A patch of greasy leucines and isoleucines, interspersed with charged and polar side chains, poses an awkward chemical problem: a binder must cover the hydrocarbon while paying for any polar group it takes out of water. Here that patch lies on the helices of a helix-turn-helix transcriptional regulator from Escherichia coli, and the binder is a three-helix miniprotein of 76 residues.

Target sequence: MSTSQLMLIEQVESLLHESLESVSERNRHVLLEVGIEKIQQLKHILLPPRNKKDCRDGIRTQRESCGLSTAELATLLGVDEETIIQWENGKAEPLASQVIPLANILDCDPMWLLTSFHSDTTKES

Starting binder: SKEFEKEMLEKAKELHKELKKALDAGDTKRAIIVFLEIMQPFLLIGIDETDSPEEREYYTNNFLDASEIIKFLKNN

Co-folded model of the target and the binder:
């Protein structure tokens, strides 16, 4: 990491301070735009390109691998946290319309998620 | 929701203290991690409040990118 990265974060810190002291939608949008620019700069510098991973170990394992809490995943998908918990415990299945967004968030092949849930239908006895 | 926004802002305020400490110490790695951790509550507020699918996707992708960078930095 370079000193120039630290100086850029110091500039964003000033915007953050103002956004926390004065709650306004405009200040939050400015913070988001500048902060997103820095996120993308850091991504470009630090992370190699990557391929999607095989998600055979289920939703919970993959969520934890991505560094997401159940609450964060729920917010990203627009569902209740309890819904995530039920999926992870095998007590419910995501709707077909939810599988693609879920796979994209978890950075995995949606076919593995579909196979994982529907392969359990062989246990219907 | 206003309750969700308040919760996220309280989380960001706590992390802001840690960012100041890291910047004052010149701890670049820690400062980057805490900066990303602060941006995530703000991104979630935007995700929670937006009616635009395009804006939601934009914020979601940046939330996920931040998570990946944090994971990389904590493992290295």
């Amino acid at each position: 990491m370079s000193t120039s990265q630290l100086m850029l974060i110091e500039q964003v810190e000033s915007l953050l301070h103002e956004s926390l002291e004065s709650v306004s939608e405009r200040n939050r949008h400015v913070l988001l735009e500048v902060g997103i620019e820095k996120i993308q700069q850091l991504k470009h510098i630090l992370l190699p390109p990557r391929n999607k991973k095989d998600c055979r170990d289920g939703i919970r394992t993959q969520r934890e691998s991505c560094g997401l809490s159940t609450a964060e995943l729920a917010t990203l998908l627009g569902v209740d946290e309890e819904t995530i918990i039920q999926w992870e415990n095998g007590k419910a299945e995501p709707l077909a319309s939810q599988v693609i967004p879920l796979a994209n968030i978890l950075d995995c092949d949606p076919m593995w998620l579909l196979t994982s849930f529907h392969s359990d239908t062989t246990k219907e006895s | 929701s206003k309750e969700f926004e308040k919760e996220m802002l309280e989380k960001a305020k706590e992390l802001h203290k840690e960012l100041k400490k890291a910047l004052d110490a010149g701890d670049t790695k820690r400062a980057i991690i805490v900066f990303l951790e602060i941006m995530q509550p703000f991104l979630l507020i935007g995700i929670d409040e937006t009616d635009s699918p395009e804006e939601r996707e934009y914020y979601t992708n940046n939330f996920l990118d931040a998570s990946e960078i944090i994971k990389f930095l904590k493992n290295n």

All structures and outcomes are computed, so each verdict reflects a modelled interface, not an experiment. Every mutant is made from, and compared with, the best design so far, called the incumbent. Substitutions are always in the binder, and target residues are identified as such.

## Mutant 1

What do Phe42→Trp and Leu44→Ala, both in helix 2, do to the starting design?

Result: The mutant ranks worse. Phe42 lies against target Leu16, Arg28, Leu31 and Leu32, whereas the larger tryptophan trades the last two for Ser19 and Leu20. Ala44 loses its predecessor's contact with target Thr75. Either loss of packing could be responsible.

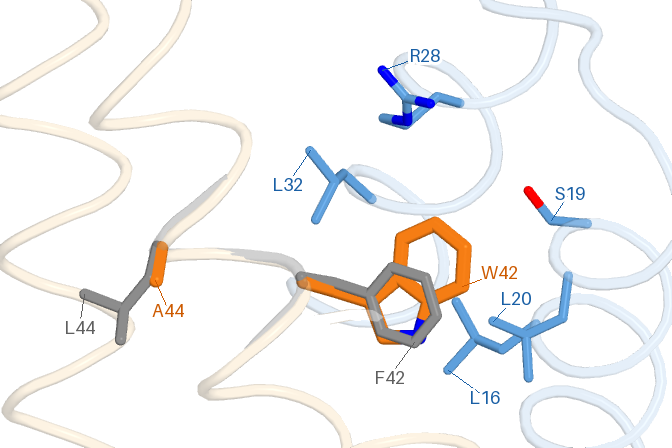
Phe42→Trp and Leu44→Ala near target Leu16, Ser19, Leu20, Arg28 and Leu32, with old side chains gray (overlaid on the new pose), new ones orange and target residues blue. Only one of the repeated predictions is pictured each time, with dashes for its possible hydrogen bonds; a bond that most other predictions lack is treated as absent in the text.

## Mutant 2

How does the design respond to Gly26→Tyr in a loop and Asn62→Met in helix 3?

Result: Its rank is essentially unchanged. Position 26 only grazes target Leu6 with either residue. Met62 still touches target Ile36 and Gln40 but gives up the hydrogen bond to Gln40, as does binder Asp65, suggesting that these bonds are replaceable.

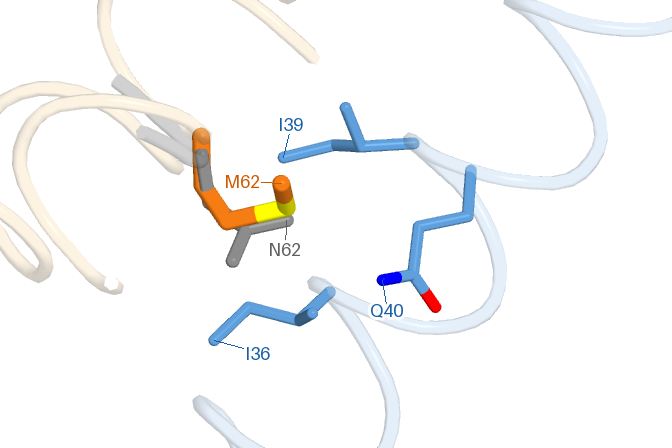
Asn62→Met beside target Ile36, Ile39 and Gln40.

## Mutant 3

What follows from His16→Tyr in helix 1 and Thr28→Ala in helix 2?

Result: The modelled interface improves, and this mutant becomes the incumbent. Tyr16 keeps histidine's hydrogen bond to target Glu13 and adds one to target His17, while binder Lys20 gains a salt bridge to that same glutamate. The smaller Ala28 moves from target Met1 to Leu6. The richer polar network may help, though neither substitution is tested alone.

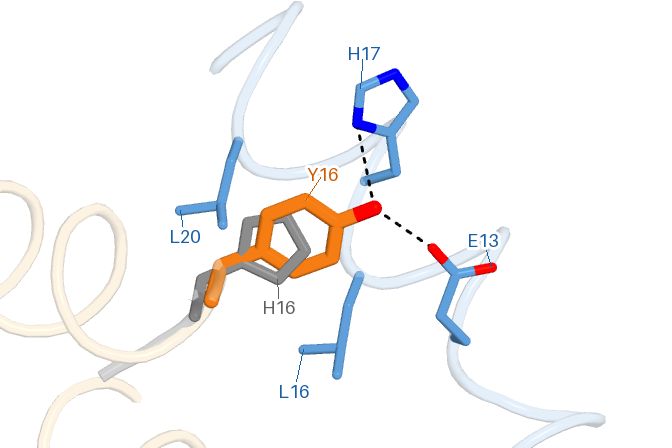
His16→Tyr among target Glu13, Leu16, His17 and Leu20.

## Mutant 4

How do Met8→Phe, Glu49→Arg and Glu68→Gln, one in each helix, fare together?

Result: Predicted affinity is higher, and all three are carried forward. Position 8 has no lasting target contact before or after. Arg49 swaps a salt bridge with target Arg28 for one with Glu25, though it now sits near Arg28's like charge. Gln68 loses a salt bridge to target Arg50 and only brushes Leu47. These contacts do not readily explain the gain.

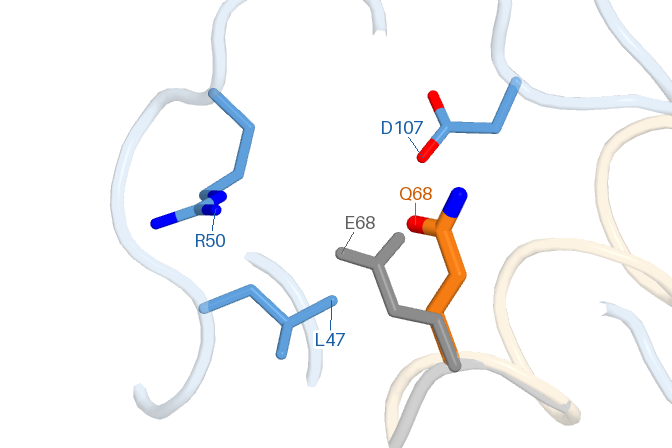
Glu68→Gln with target Leu47, Arg50 and Asp107.

## Mutant 5

What happens with Leu64→Ala and Lys71→Arg in helix 3?

Result: The mutant ranks about level with the incumbent. Position 64 exchanges target Ile105 for Leu68, and position 71 goes from skimming target Ser65 to resting against Gly67. A large hydrophobic side chain at 64 seems dispensable.

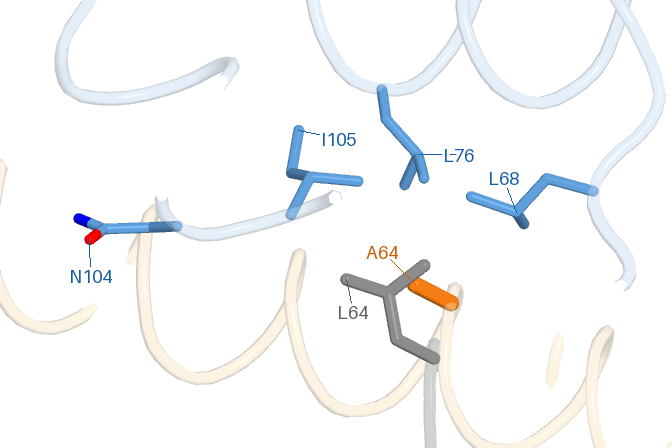
Leu64→Ala near target Leu68, Leu76, Asn104 and Ile105.

## Mutant 6

What is the effect of Met39→Gln in helix 2 with Lys71→Tyr in helix 3?

Result: There is a large predicted loss. Met39 nestles against target Leu31, Leu32 and Gly35, but glutamine retains only Gly35, and nearby binder Phe35 also loses packing. Tyr71 meets target Ser65 and Gly67. A polar amide among leucines is the likelier cause, although the tyrosine cannot be excluded.

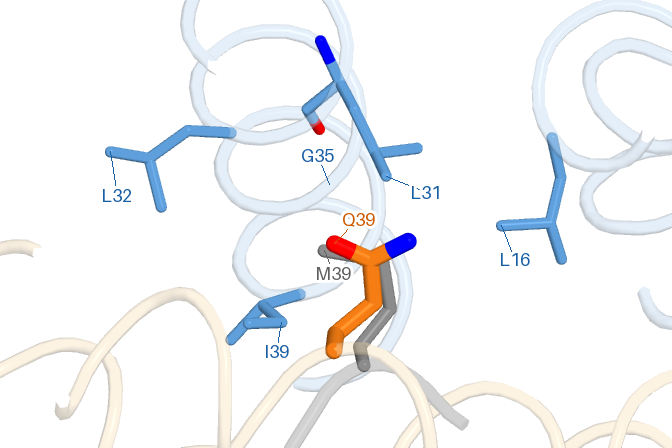
Met39→Gln amid target Leu16, Leu31, Leu32, Gly35 and Ile39.

## Mutant 7

Where do Leu43→Phe in helix 2 and Phe72→Tyr in helix 3 leave the design?

Result: The ranking hardly moves. Phe43 adds target Ile39 to leucine's partners, Leu32 and Ile36, and Tyr72 extends from target Leu47 to Leu46 and Pro48. Binder Phe35 and Met39 lose some contacts, however, so the extra bulk may simply redistribute the packing.

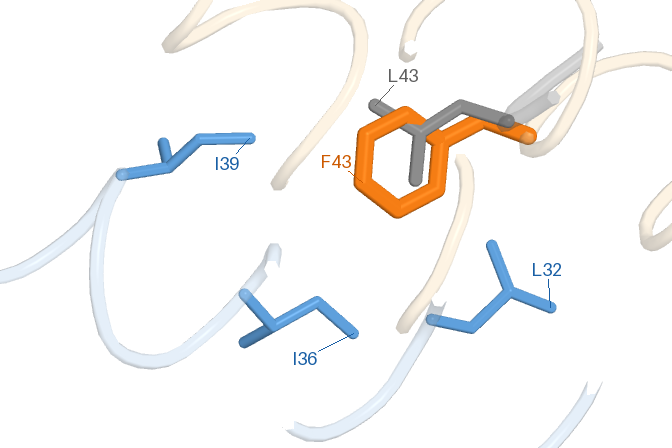
Leu43→Phe against target Leu32, Ile36 and Ile39.

## Mutant 8

What if Phe72→Tyr is paired with Asp65→Val, also in helix 3?

Result: Predicted affinity is about the same. Valine forfeits aspartate's hydrogen bond to target Gln40 and salt bridge to Lys43, leaning instead on Ile39 and Lys43. Tyr72 stays on target Leu47. Hydrophobic contact may compensate for the polar links, which often earn little when exposed to water.

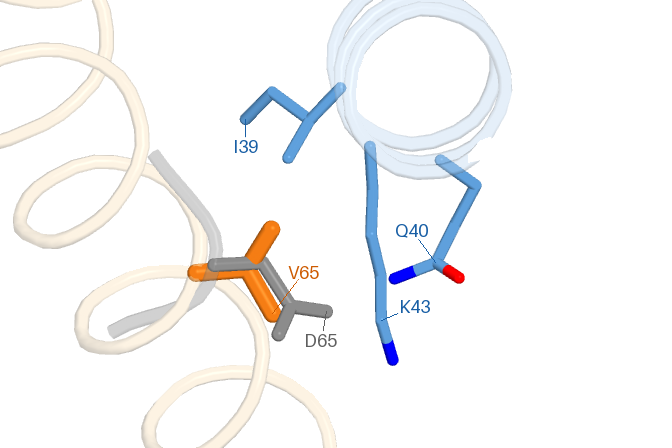
Asp65→Val beside target Ile39, Gln40 and Lys43.

## Mutant 9

How do Tyr16→Lys in helix 1 and Thr60→Val in helix 3 compare with the incumbent?

Result: The modelled interface deteriorates sharply. Lys16 hydrogen-bonds to target His17 and touches Leu20, but loses Glu13 despite their opposite charges. Val60 keeps threonine's partners, target Leu76 and Ile105. That points to position 16, where a flexible, charged chain is probably a poor replacement for a flat ring.

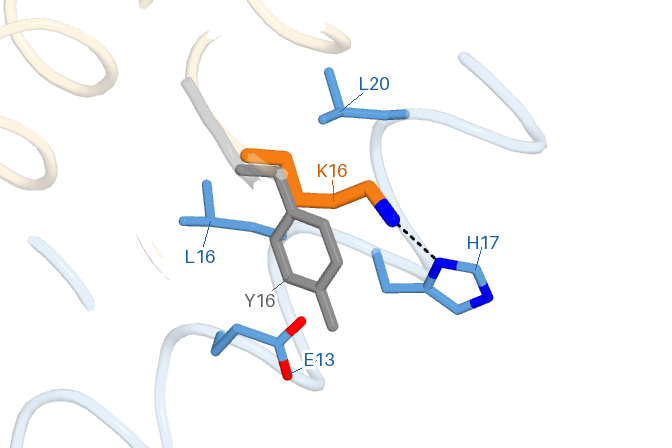
Tyr16→Lys with target Glu13, Leu16, His17 and Leu20.

## Mutant 10

What comes of Gly46→Ile in helix 2 and Leu64→Val in helix 3?

Result: This mutant ranks lower. Gly46 scarcely reaches target Arg28; isoleucine contacts Leu32, while neighbouring binder Ile45 loses its hold on Arg28. Val64 shifts from target Ile105 to Leu68, as alanine does without evident cost in mutant 5. Crowding at 46 is therefore a plausible explanation.

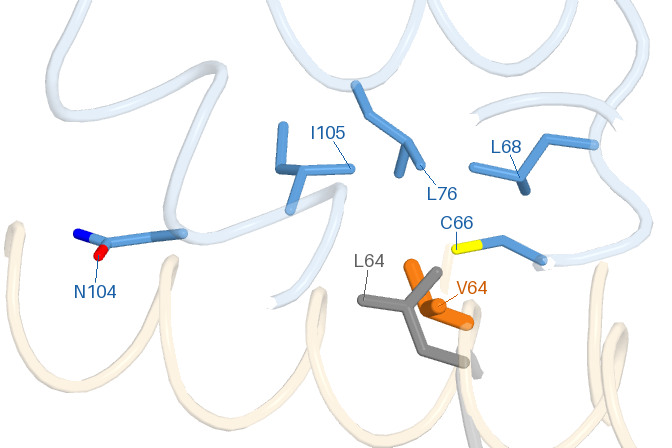
Leu64→Val near target Cys66, Leu68, Leu76, Asn104 and Ile105.

## Mutant 11

What do Ile32→Thr in helix 2 and Leu73→Glu in helix 3 bring?

Result: The pair gives a predicted gain and makes a new incumbent. Thr32 lets go of target Ile9 but keeps Leu42, and Glu73 preserves leucine's contact with target Leu46. Both now hydrogen-bond to target Gln5, which Ile32 merely touches. Satisfying that amide while retaining nearby packing may account for the improvement.

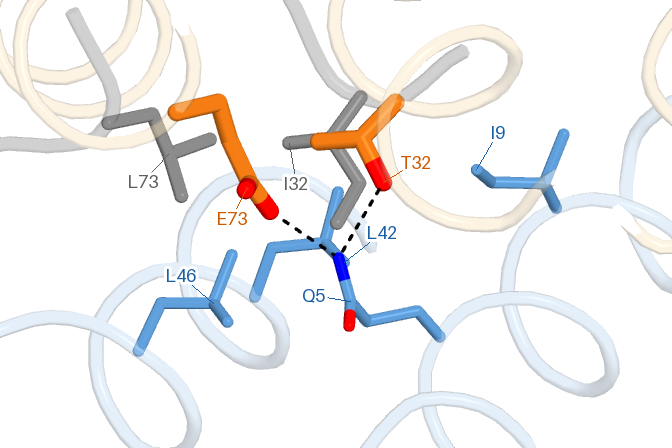
Ile32→Thr and Leu73→Glu around target Gln5, Ile9, Leu42 and Leu46.

## Mutant 12

How does the binder take Tyr16→Ser in helix 1 and Glu55→Phe in helix 3?

Result: Predicted affinity is lower. Tyr16 spans target Glu13, Leu16, His17 and Leu20, while serine only just reaches the last two and loses the hydrogen bond to Glu13. Position 55 goes from a glancing contact with target His29 to nothing persistent. The missing ring probably matters most.

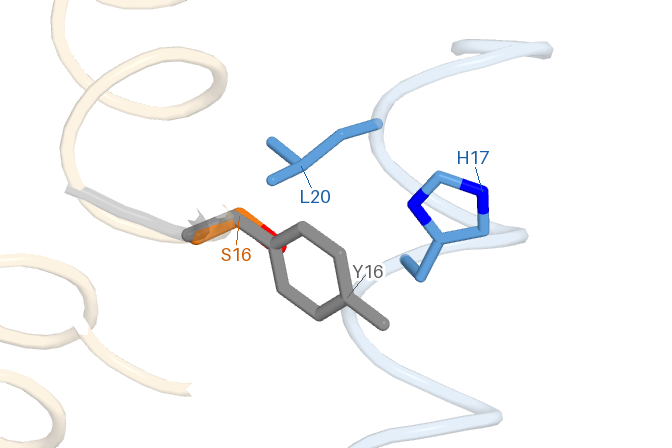
Tyr16→Ser near target His17 and Leu20, with the old binder overlaid on the new pose.

## Mutant 13

What is the outcome of Tyr16→Phe and Leu19→Gly in helix 1?

Result: The design ranks worse. Phe16 covers the same target residues as tyrosine but cannot hydrogen-bond to Glu13. Gly19 abandons leucine's contact with target Ile9, and glycine also tends to destabilize helices. This mutant alone cannot separate the two effects.

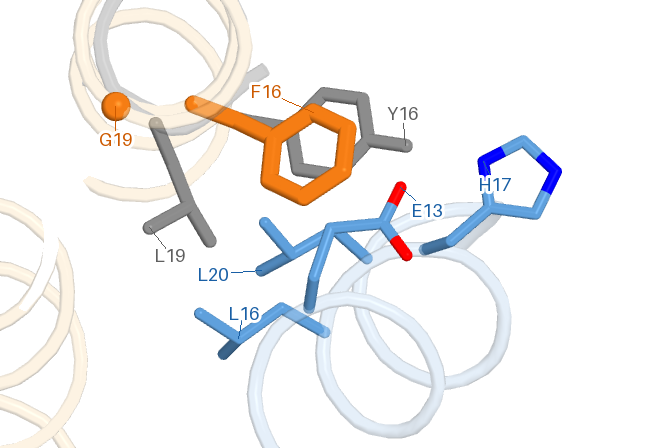
Tyr16→Phe and Leu19→Gly with target Glu13, Leu16, His17 and Leu20, the old binder overlaid on the new pose.

## Mutant 14

What do the adjacent substitutions Asp65→Glu and Ala66→Arg do in helix 3?

Result: The mutant ranks far lower, and its placement on the target is too uncertain to assign contacts. In the incumbent, Asp65 engages target Gln40 and Lys43, and Ala66 lies just within reach of Ile39. Since 65 tolerates valine, a long, charged arginine beside that isoleucine is suspect, but the longer glutamate could also contribute.

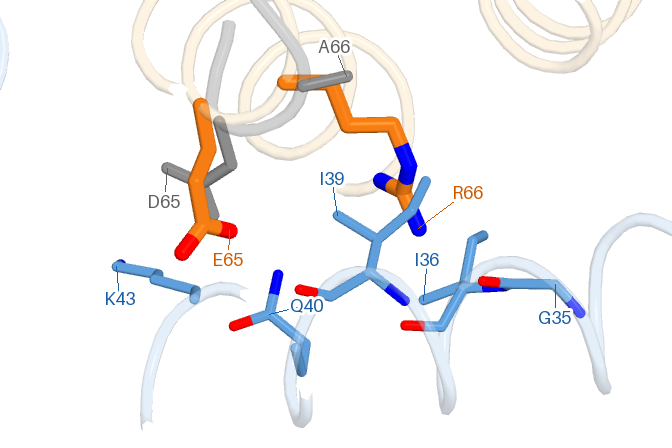
Asp65→Glu and Ala66→Arg laid onto the incumbent's pose, near target Gly35, Ile36, Ile39, Gln40 and Lys43.

## Mutant 15

How do Leu36→Phe in helix 2 and Phe72→Arg in helix 3 play out?

Result: The modelled interface deteriorates. Phe36 keeps target Ile39 and reaches Leu42, which binder Thr32 and Ile69 both lose. Arg72 retains target Leu47 but trades Leu46 for Pro48, and binder Glu73 no longer bonds to target Gln5. Crowding at 36 or charge beside the leucines could each be the cause.

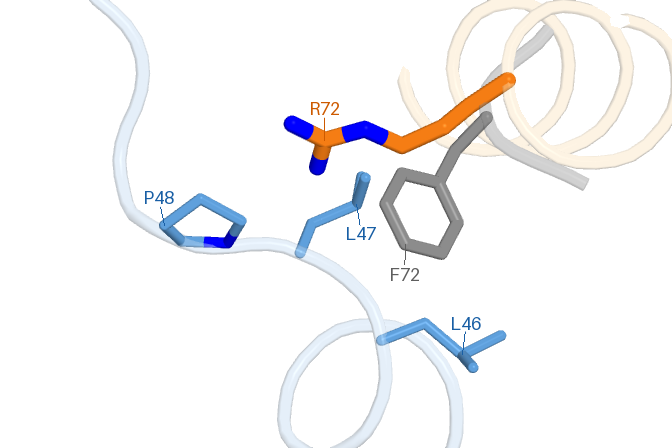
Phe72→Arg beside target Leu46, Leu47 and Pro48, with the old binder overlaid on the new pose.

## Mutant 16

What happens when Tyr16→Phe accompanies Leu9→Ile in helix 1?

Result: There is no clear predicted change. Ile9 only grazes target Leu20 and Val23, where leucine sits against Val23. Phe16 again keeps the ring's packing without the hydrogen bond to target Glu13. This suggests that the ring matters more than the hydroxyl, and that Gly19 is the main liability in mutant 13.

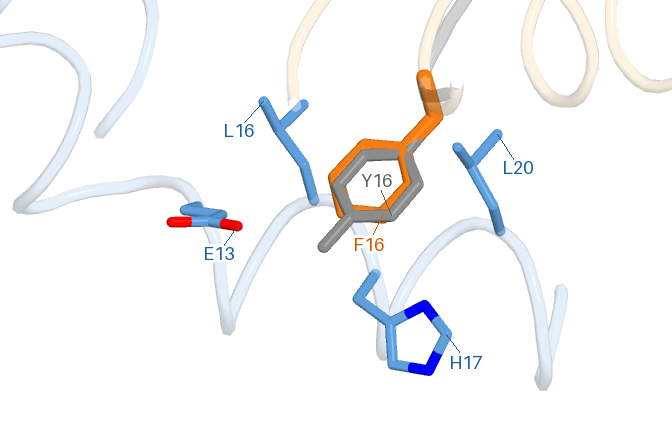
Tyr16→Phe among target Glu13, Leu16, His17 and Leu20.

## Mutant 17

What is the effect of Ala28→Leu and Thr32→Leu in helix 2?

Result: Predicted affinity is much lower. Ala28 fits against target Ser2, Gln5 and Leu6; leucine keeps only Leu6 and picks up Met1. Leu32 touches target Met1, Ile9 and Leu42 but loses threonine's hydrogen bond to Gln5. Together the leucines seem too bulky and nonpolar for this corner.

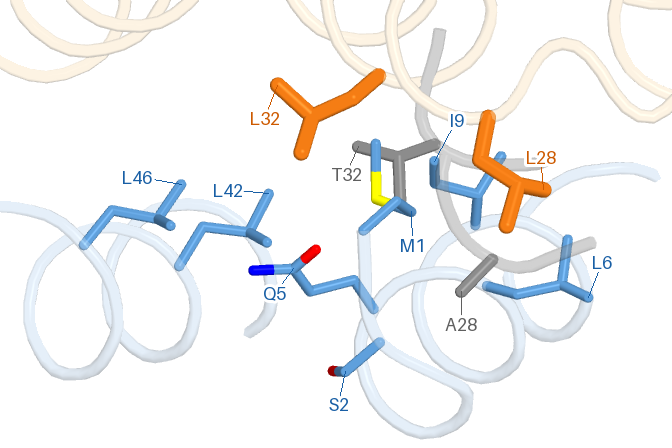
Ala28→Leu and Thr32→Leu with target Met1, Ser2, Gln5, Leu6, Ile9, Leu42 and Leu46.

## What this target wants

The best design is mutant 11, which ranks far better than the start and has a confidently predicted interface. It carries Met8→Phe, His16→Tyr, Thr28→Ala, Ile32→Thr, Glu49→Arg, Glu68→Gln and Leu73→Glu.

Final binder: SKEFEKEFLEKAKELYKELKKALDAGDAKRATIVFLEIMQPFLLIGIDRTDSPEEREYYTNNFLDASQIIKFEKNN

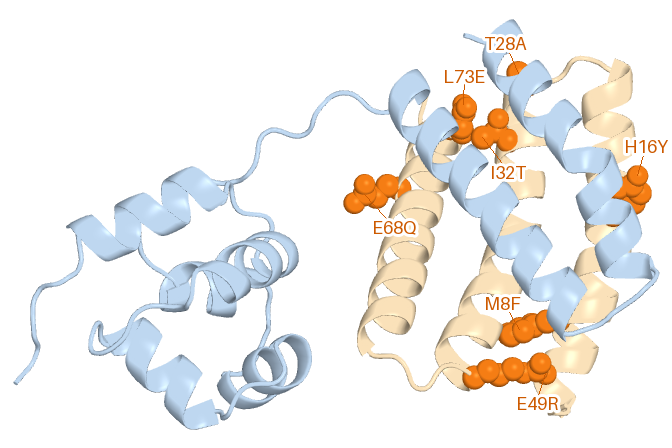
The whole final complex, target pale blue and binder pale orange, with side chains that differ from the start as orange spheres.

Because substitutions come in groups, preferences at single positions are inferences. The predictions favor a hydrophobic centre, with binder Phe35, Met39, Phe42 and Leu43 covering target Ile9, Val12, Leu31, Leu32, Ile36 and Leu42. They favor an aromatic ring at binder 16, across target Glu13, His17 and Leu20, and leucine at 19 against target Ile9. Around target Gln5 they prefer a small residue at binder 28 and hydrogen-bonding partners at 32 and 73. Binder 72 does well with an aromatic ring beside target Leu47, while 62, 64 and 65 allow some latitude.

The predictions disfavor designs with a polar residue at binder 39, lysine or serine at 16, glycine at 19, or leucines at both 28 and 32. Extra bulk at 36, 42 or 46 and arginine at 66 or 72 are also best avoided, though the evidence for each is less direct.